User: The target is a bacterial low-specificity L-threonine aldolase: MLQFVFLVGGTQTNQVVINSMLESYEGVISADTGHVAVHEGGAIEYSGHKVITIPSKEGKVSASDVETYMETFKSDFKKDHMVFPGMVYISHPTEYGTLYSKSELEELCKVCKQYQLPLFMDGARLGYGLMSDQSDMTIKDIAKYCDVFYIGGTKIGALCGEAIVFTKNNEPKQFTTRIKHHGALLAKGRLTGIQFLELFTDNLYFNISRHAIEMANKMKDGFINKGYRLYFDSPTNQQFFILSNEKIAELEQKVKFAVWEKYDDQHRVVRFATSWATTEENLNKLLELI

The starting design is an 84-residue minibinder: GKRELIRETLRLMAMPLTLSLGKAALENYFEGDMTATEYFSPDNPDHSAEEVEAFLEHRRVGRALMDFKRDEGLFDDDDFFRSR

The two are predicted to dock like this:
């Protein structure tokens, strides 16, 4: 049985879900690049739990990495002095815009069940992942393999709001009180109901997500046609290109984008992102300037 | 304009059924034998005309809030031109 709960933002959602599903002595396993590990200001730690990081592979956690961690932990002579692993957190798409395949998620589900670890998917950009040409999954597959996930509205059409989905009649006891305890019970929380009603009537959430993907595909083709190199062939709304330092300096005067990392002494990786709100007109203007 | 959208939003947030409408739309995507539009239609005898009107009002306001966010440029991913 599926149970649905609305919260306002991603960081509070992660904090409330993770705290509600862990014992006080437990931590959450995450890729070392995971949002909960790097970009939430220590929200998980503030609620009393360690983020147990493992080295990421393209932003993903593999079933074998989880198995290796758990077998090493179980064999540790001093494990009773350590934080116990209590659940696994993943994001889909990842922070790098990569996607789990259906088989990768199924293998994670299997390993998590083997070690009695709930599997939680952070779906801040879930619609963009599901509507990618590379996606071999539906939202029903997410619900099948994850114990809990959230459907991100804030980044996809909503003013604010995230929909937590507990997939196995597993909403924690007194969950509303736990939300209140964290200061996360929004006084005007019915706002999220208004927004998710429209997003999930007549496929709107998926249609506006597909729009972002279509704009990203046009952006990628436009950069390639002008001779620019891809940093990698991104399947999602986040697109990564290698630009010269000189070109970046020129573009920064007119266009907003993220400088992601150094590529070599004369080049950097830049990230552009499309969204449900990206217009073809503005995309064409960008392509004229590059 | 913006005042009317705020007034309508506040009125709907005072209605007891508002969260359940959002949850019903999600439930129909995962399990539904019918769409939310079909479930809350005048052809479904399980719903009064008042309930159908409330559904339609909530949809209109939800769309207006999405359009407002787009028009004001209130998004987490940067548009590359900061359109106004």
């Amino acid at each position: 049985m599926l149970q649905f709960v609305f919260l306002v933002g991603g960081t509070q959602t992660n904090q409330v879900v993770i705290n509600s599903m862990l014992e006080s002595y437990e931590g959450v396993i995450s890729a070392d690049t995971g949002h909960v590990a790097v970009h939430e200001g220590g929200a998980i730690e503030y609620s009393g739990h360690k983020v147990i990081t493992i080295p990421s592979k393209e932003g993903k956690v593999s079933a074998s990495d989880v198995e290796t961690y758990m077998e090493t932990f179980k064999s540790d002579f001093k494990k009773d002095h350590m934080v116990f692993p209590g659940m696994v957190y993943i994001s889909h798409p990842t922070e790098y815009g990569t996607l789990y395949s259906k088989s990768e998620l199924e293998e994670l589900c299997k390993v998590c069940k083997q070690y009695q670890l709930p599997l939680f998917m952070d779906g801040a950009r879930l619609g963009y992942g599901l509507m990618s040409d590379q996606s071999d999954m539906t939202i029903k597959d997410i619900a099948k393999y994850c114990d809990v996930f959230y459907i991100g509205g804030t980044k996809i059409g909503a003013l604010c709001g995230e929909a937590i989905v507990f997939t196995k009649n597993n909403e924690p006891k007194q969950f509303t009180t736990r939300i209140k305890h964290h200061g996360a019970l929004l006084a005007k929380g019915r706002l999220t109901g208004i927004q998710f009603l429209e997003l999930f009537t007549d496929n709107l959430y998926f249609n506006i997500s597909r729009h972002a993907i279509e704009m990203a595909n046009k952006m990628k083709d436009g950069f390639i046609n002008k001779g620019y190199r891809l940093y990698f062939d991104s399947p999602t709304n986040q697109q990564f290109f290698i630009l010269s330092n000189e070109k970046i300096a020129e573009l920064e005067q007119k266009v907003k984008f993220a400088v992601w990392e150094k590529y070599d002494d004369q080049h950097r990786v830049v990230r552009f992102a499309t969204s449900w709100a990206t217009t073809e007109e503005n995309l064409n203007k960008l392509l004229e300037l590059i | 304009g913006k005042r009317e959208l705020i007034r309508e939003t506040l009125r709907l947030m005072a209605m007891p059924l508002t969260l359940s409408l959002g949850k019903a739309a999600l439930e129909n995507y995962f399990e539904g034998d019918m769409t939310a539009t079909e479930y809350f239609s005048p052809d479904n005898p399980d719903h009064s005309a008042e309930e159908v009107e409330a559904f339609l009002e909530h949809r209109r306001v939800g769309r207006a809030l999405m359009d407002f966010k787009r028009d004001e440029g209130l998004f987490d991913d940067d548009d590359f031109f900061r359109s106004r």

How does it sit on the target?

Advisor: The structures and all effects on binding come from computational prediction, not measurement. The end of the binder's first helix hydrogen-bonds through its backbone to target R190. The second helix covers a hydrophobic target surface that includes F4, F6, L197 and F200. From the third, binder R59 and R63 form salt bridges with target E198, and the tail reaches target K256 and L286.

User: What happens with the swaps L19R and D76N?

Advisor: Predicted binding is about the same, so the start remains the incumbent, the best design so far. In the second helix, L19 rests against target F6 and R190, whereas arginine puts a like charge beside R190. In the tail, N76 gives up a salt bridge to target K155. Both look costly, and the contacts don't explain why they are tolerated.

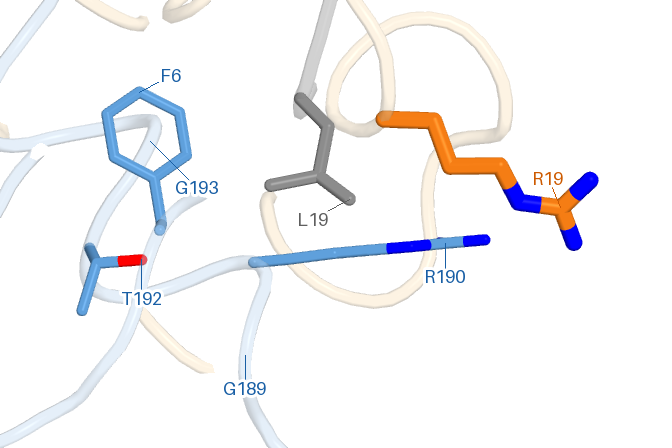
L19R near target F6 and R190, with the old side chain gray, the new one orange and target residues blue. Each close-up shows one of several predicted models, with close polar atoms joined by dashes; the text follows the consensus of the predictions, so the two can differ.

User: What about M15V, A36Y and R59H?

Advisor: Predicted affinity falls. Binder R59 lies along target L197 and T201 and pairs with the acids E198 and D202; the shorter histidine manages only a hydrogen bond to E198. In the binder's loops, V15 loses a backbone hydrogen bond to target R190, while Y36 reaches target L197. The lost salt bridges are a plausible cause, though this step doesn't isolate them.

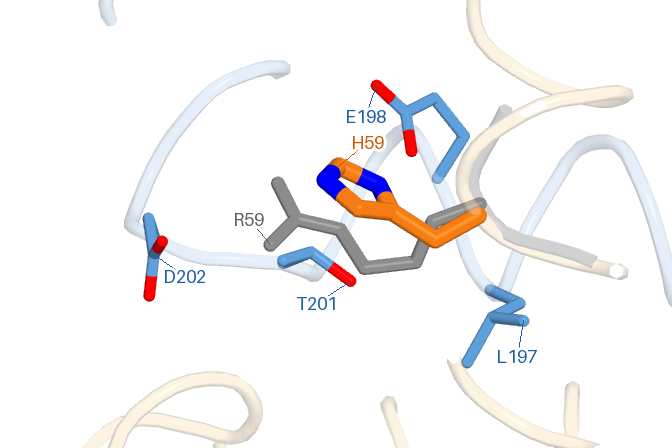
R59H with target L197, E198, T201 and D202.

User: How do M15W and K23F fare?

Advisor: The design scores level with the incumbent, which stays. On the second helix, F23 keeps lysine's contact with target F4 and F6 and adds V5, but cannot hydrogen-bond to the F4 backbone. Binder W15 loses the backbone bond to target R190, suggesting that bond is dispensable.

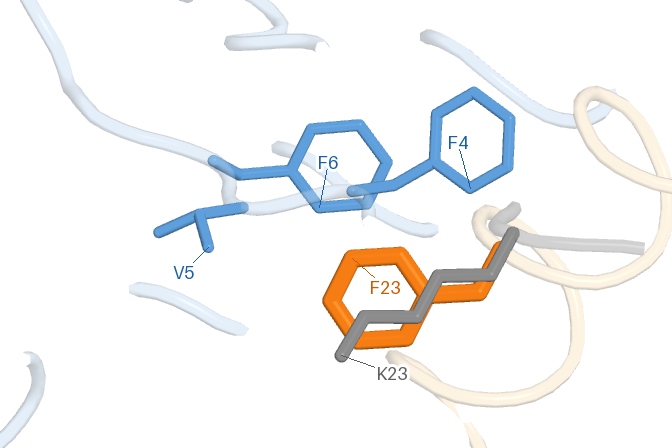
K23F beside target F4, V5 and F6.

User: And G62N with D79G?

Advisor: Predicted binding is much weaker. In the third helix, G62 only grazes target I194 and E198; asparagine presses against both and hydrogen-bonds to the I194 backbone. Tail position 79 makes little contact either way. Elsewhere, binder K23 lets go of target F4, so added bulk at 62 may shift the helices, although a more flexible tail could also contribute.

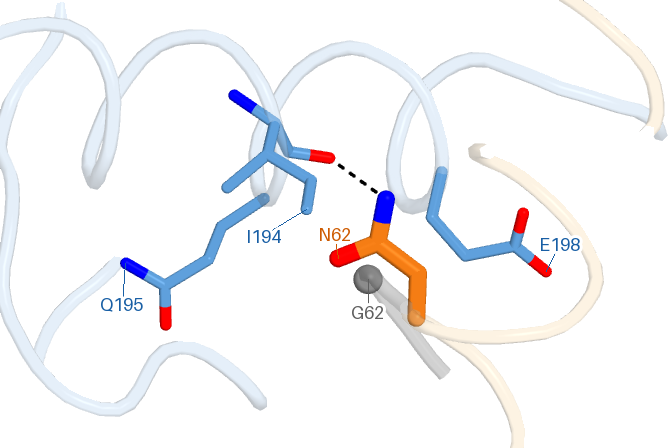
G62N with target I194, Q195 and E198.

User: What do Y29I and S83I do?

Advisor: They are predicted to strengthen binding, and this design becomes the incumbent. On the second helix, I29 touches target F200 and F206 as tyrosine does. In the tail, S83 has no stable partner, while isoleucine settles against target N282, K285 and L286. The tail rearranges too: binder D79 takes over from D76 at target K155 and also pairs with target R125. A new hydrophobic anchor may explain the gain, but neither swap is tested alone.

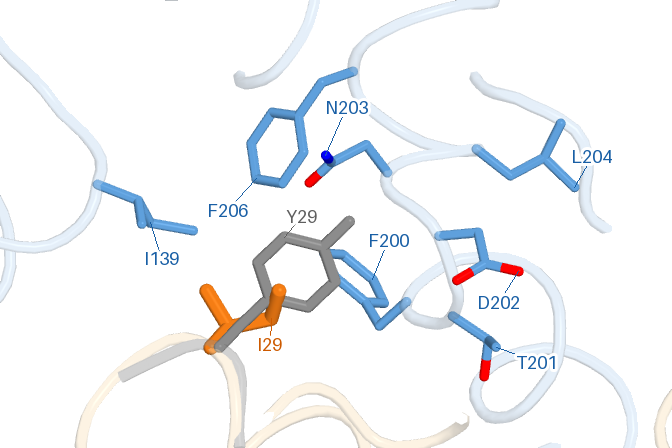
Y29I among target I139, F200, L204 and F206.

User: How does the step with T18Y and F75L go?

Advisor: It scores below the incumbent. In the second helix, T18 touches target R190 and I194, but the larger tyrosine keeps only R190, and binder A14 loses its backbone bond to that arginine. Tail residue 75 meets target W276 and A277 either way. Crowding near 18 or the loss of an aromatic ring at 75 could be responsible.

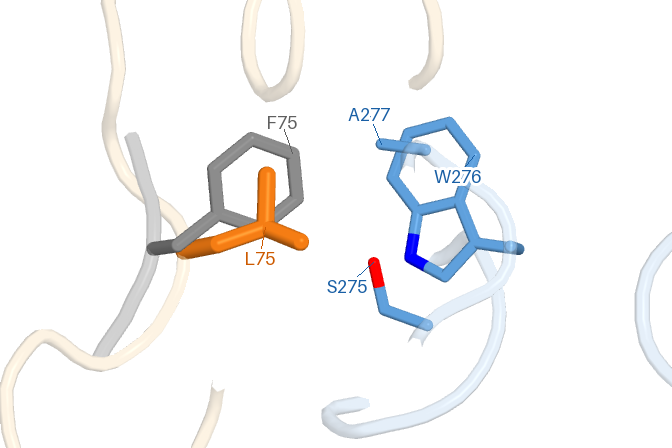
F75L next to target S275, W276 and A277.

User: What comes of G22W, R63N and R82K?

Advisor: Predicted affinity falls sharply. Where glycine leaves room on the second helix, W22 pushes against target F6, G193 and L197, and binder L19 loses its contacts, which suggests crowding. N63 gives up arginine's salt bridge to target E198 and its contact with L204. K82 retains the tail's backbone bond to target K256, so the other two swaps are the likelier causes.

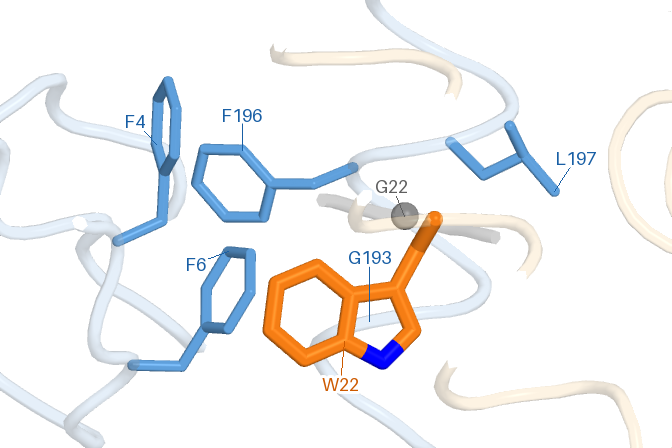
G22W among target F6, G193, F196 and L197.

User: And L56K with R70K?

Advisor: Predicted binding hardly moves, and neither swap is kept. Both sit in the third helix, where position 56 has no lasting target contact before or after. K70 lies against target W276 and A277 just as arginine does, so either long, positive side chain seems to serve.

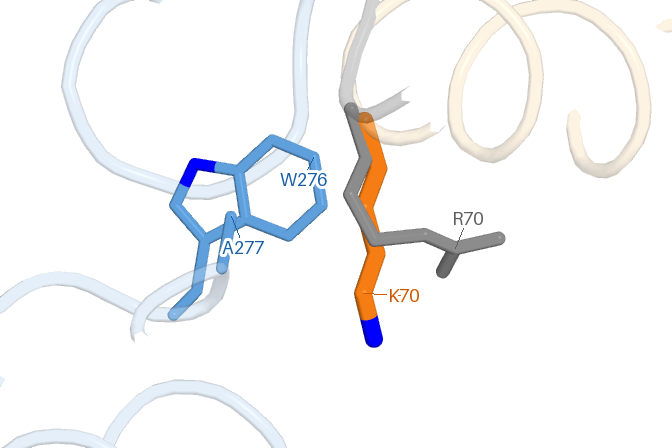
R70K beside target W276 and A277.

User: What about I29L and I83V?

Advisor: This scores about even with the incumbent, so both isoleucines stay. Binder L29 holds target F200 and F206 and adds I139. Binder V83 keeps target N282, K285 and L286, adding V255 and a backbone hydrogen bond to N282. Both sites appear to accept similar hydrophobic shapes.

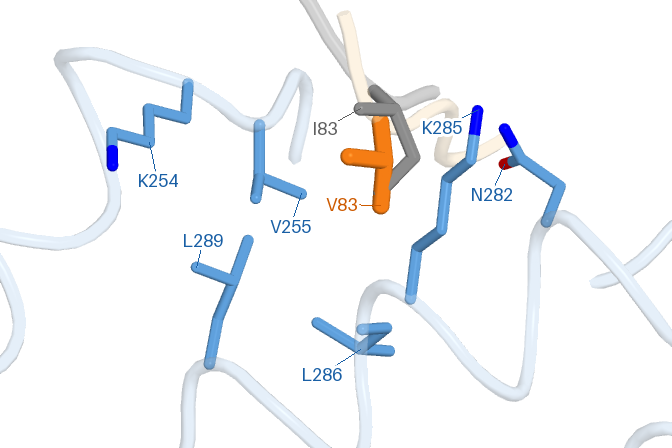
I83V with target V255, N282, K285 and L286.

User: How do E31A, R63H and L65D turn out?

Advisor: They are predicted to weaken binding greatly. In the third helix, L65 contacts the hydrophobic target L159; aspartate loses that and brings a negative charge near target E198. Binder H63 reaches E198 with a hydrogen bond in place of a salt bridge, and A31, on the second helix, drops a contact with target L2. Less attraction and more repulsion around that target acid may act together.

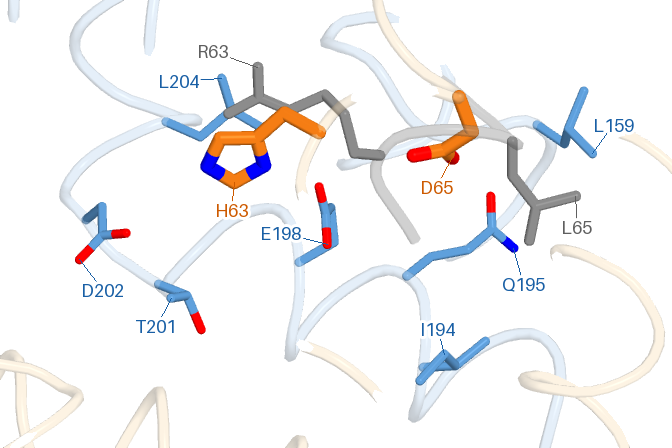
R63H and L65D with target L159, E198 and L204.

User: What happens with P16I and L19I?

Advisor: Predicted binding is weaker. P16, in the loop before the second helix, just brushes target R190, and isoleucine there finds no steady partner. Binder I19 keeps target F6 but trades R190 for G189. Since arginine is tolerated at 19, that lost contact is an unconvincing explanation. Losing proline's rigidity, or branching close to the helix backbone, may matter more.

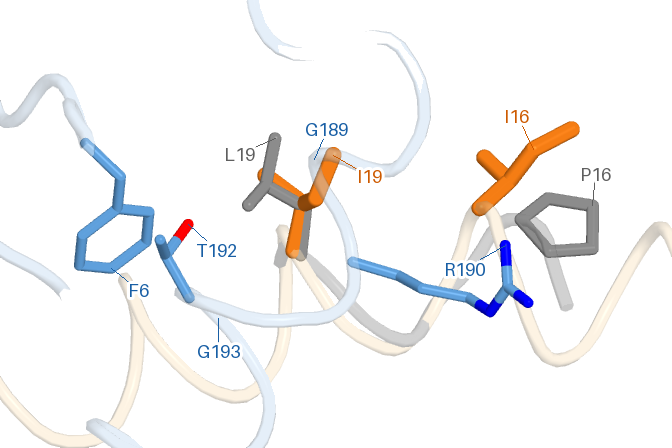
L19I and P16I with target F6, G189 and R190.

User: And A25M, R59W and L65V?

Advisor: That step scores far below the incumbent. On the second helix, M25 touches target L197 and F200, as alanine does. Binder W59 forfeits the salt bridges to target E198 and D202, keeping only T201, and the shorter V65 no longer reaches target L159. These third-helix losses probably hurt, though their shares can't be separated.

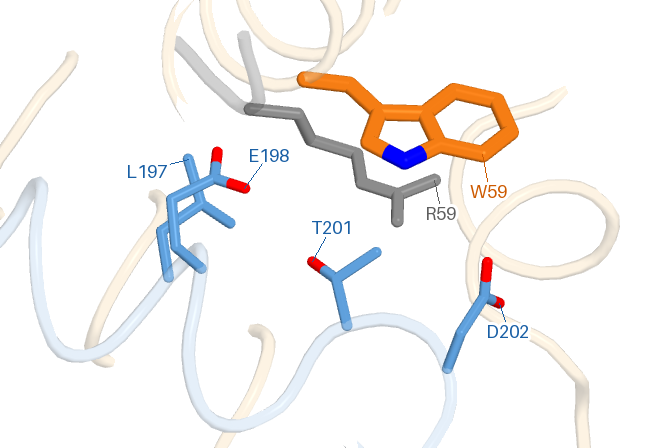
R59W with target L197, E198, T201 and D202.

User: What do A25G, A36V and I83Y give?

Advisor: Predicted affinity is essentially unchanged, and the incumbent stands. Binder G25 nearly loses touch with target L197 and F200, while loop residue V36 gains a firmer contact with target T201. Binder Y83 covers isoleucine's patch and adds hydrogen bonds to the target backbone at N282 and L286. Gains and losses may cancel.

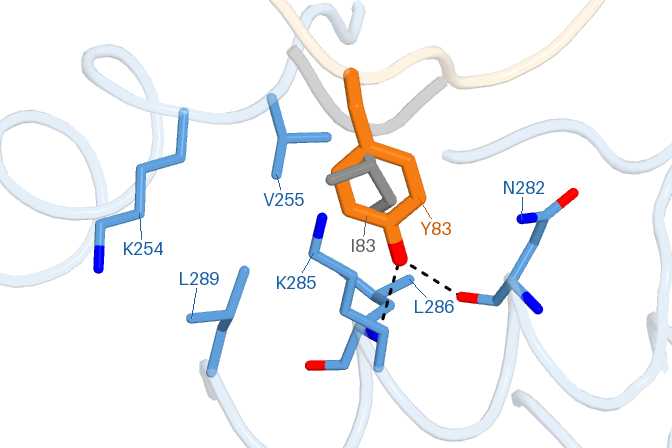
I83Y among target V255, N282, K285 and L286.

User: How about A14R and L74F?

Advisor: They leave predicted binding about where it is and aren't carried forward. At the end of the first helix, residue 14 bonds to target R190 through its backbone, which arginine preserves. Loop residue 74 only skims target L159 in either form.

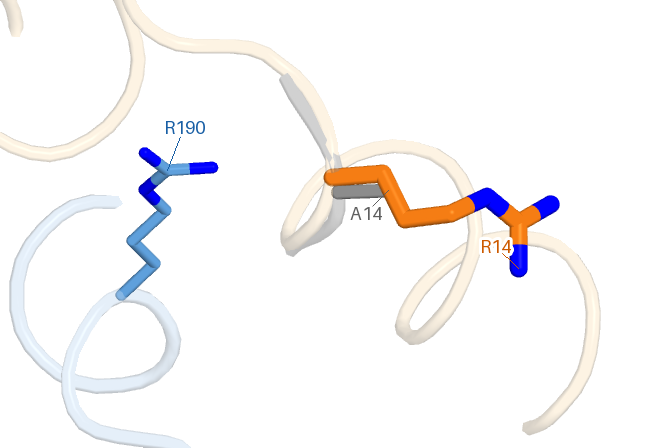
A14R beside target R190.

User: And A14D with R84H?

Advisor: The design again scores on a par with the incumbent, which stays. Binder D14 keeps the backbone bond to target R190, so charge seems unimportant there. At the tail's tip, H84 holds on to target K254 but loses arginine's contacts with E252, V255 and K256. Removing a like charge near target K256 may compensate.

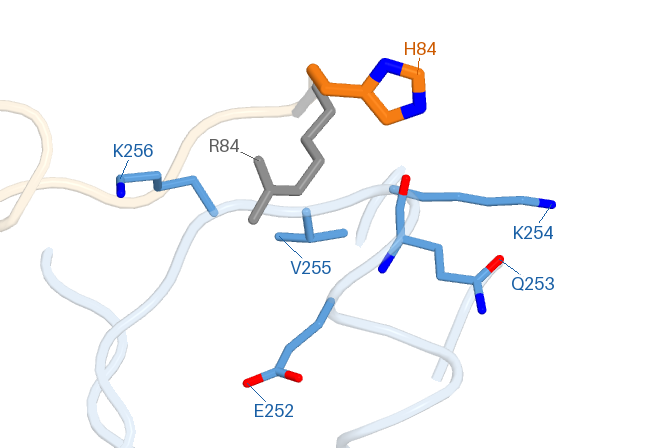
R84H with target E252, K254, V255 and K256.

User: What comes of G22A, A25V and M34I?

Advisor: Predicted affinity rises, making this the new incumbent. Binder A22 rests on target F6 and G193, which glycine scarcely reaches, and V25 offers target L197 and F200 a larger hydrophobic side chain than alanine. Loop residue 34 has no stable target contact either way. Modest filling beneath the second helix is the likely reason, though no swap is isolated.

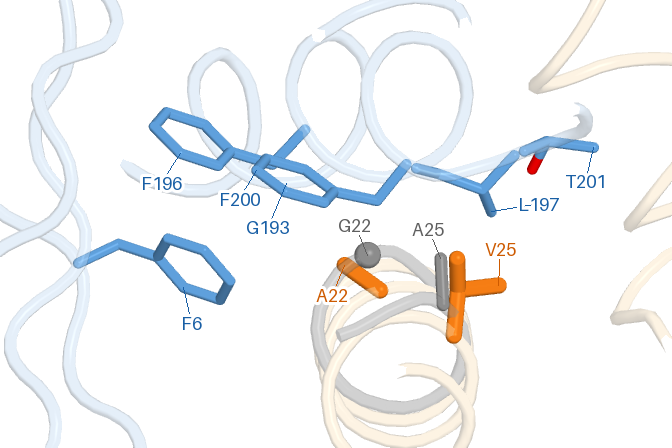
A25V and G22A with target F6, G193, L197 and F200.

User: How do V61T and L65Q fare?

Advisor: Predicted binding is far weaker. On the third helix, T61 still touches target I194 and Q65 still touches target L159, but both now put polar groups against hydrophobic side chains. Binder M13 also loses its hold on target R190. The cost of burying those polar groups is a reasonable explanation.

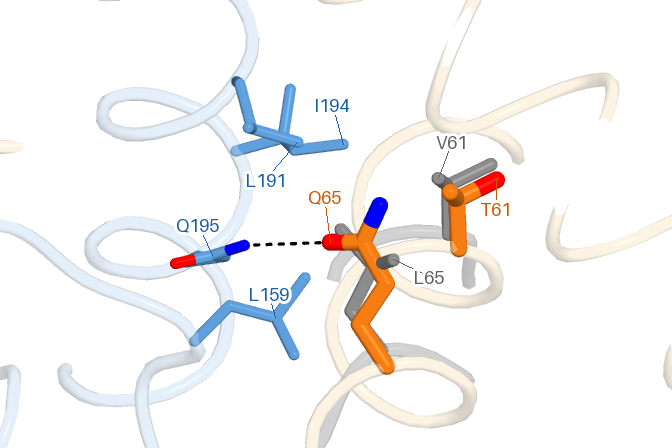
L65Q and V61T with target L159, L191, I194 and Q195.

User: Which design is best overall?

Advisor: The incumbent carrying G22A, A25V, Y29I, M34I and S83I, which scores above the start and has a confidently predicted interface: GKRELIRETLRLMAMPLTLSLAKAVLENIFEGDITATEYFSPDNPDHSAEEVEAFLEHRRVGRALMDFKRDEGLFDDDDFFRIR

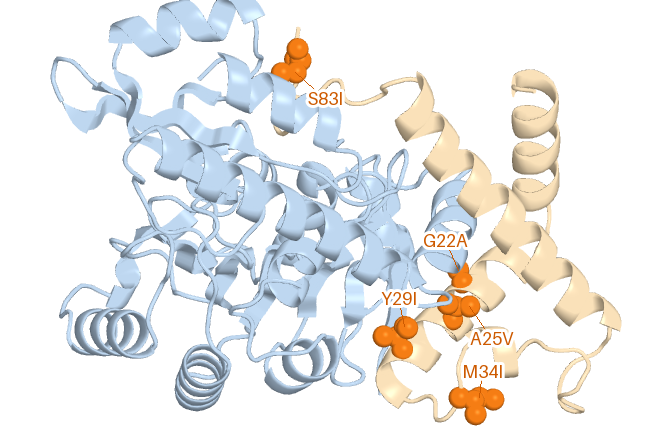
The final complex, with the target pale blue, the binder pale orange and side chains that differ from the start as orange spheres.

User: What does this target want from a binder?

Advisor: The predictions favor a hydrophobic second helix, with binder L26, I29 and F30 covering the target surface around F4, F6 and F200. Modest side chains suit the close approach, alanine at 22 and valine at 25. On the third helix, they favor arginines at 59 and 63 facing the target's acidic E198 and D202, and nonpolar V61 and L65 against target I194 and L159. In the tail, isoleucine, valine or tyrosine at 83 suits the patch around target L286. Binder position 14 works through its backbone and accepts either charge.

The predictions disfavor designs that replace either of those arginines, shorten binder L65, make 61 and 65 polar, or add bulk as in T18Y, G22W and G62N. Every swap comes with others, so these preferences for single positions remain inferences.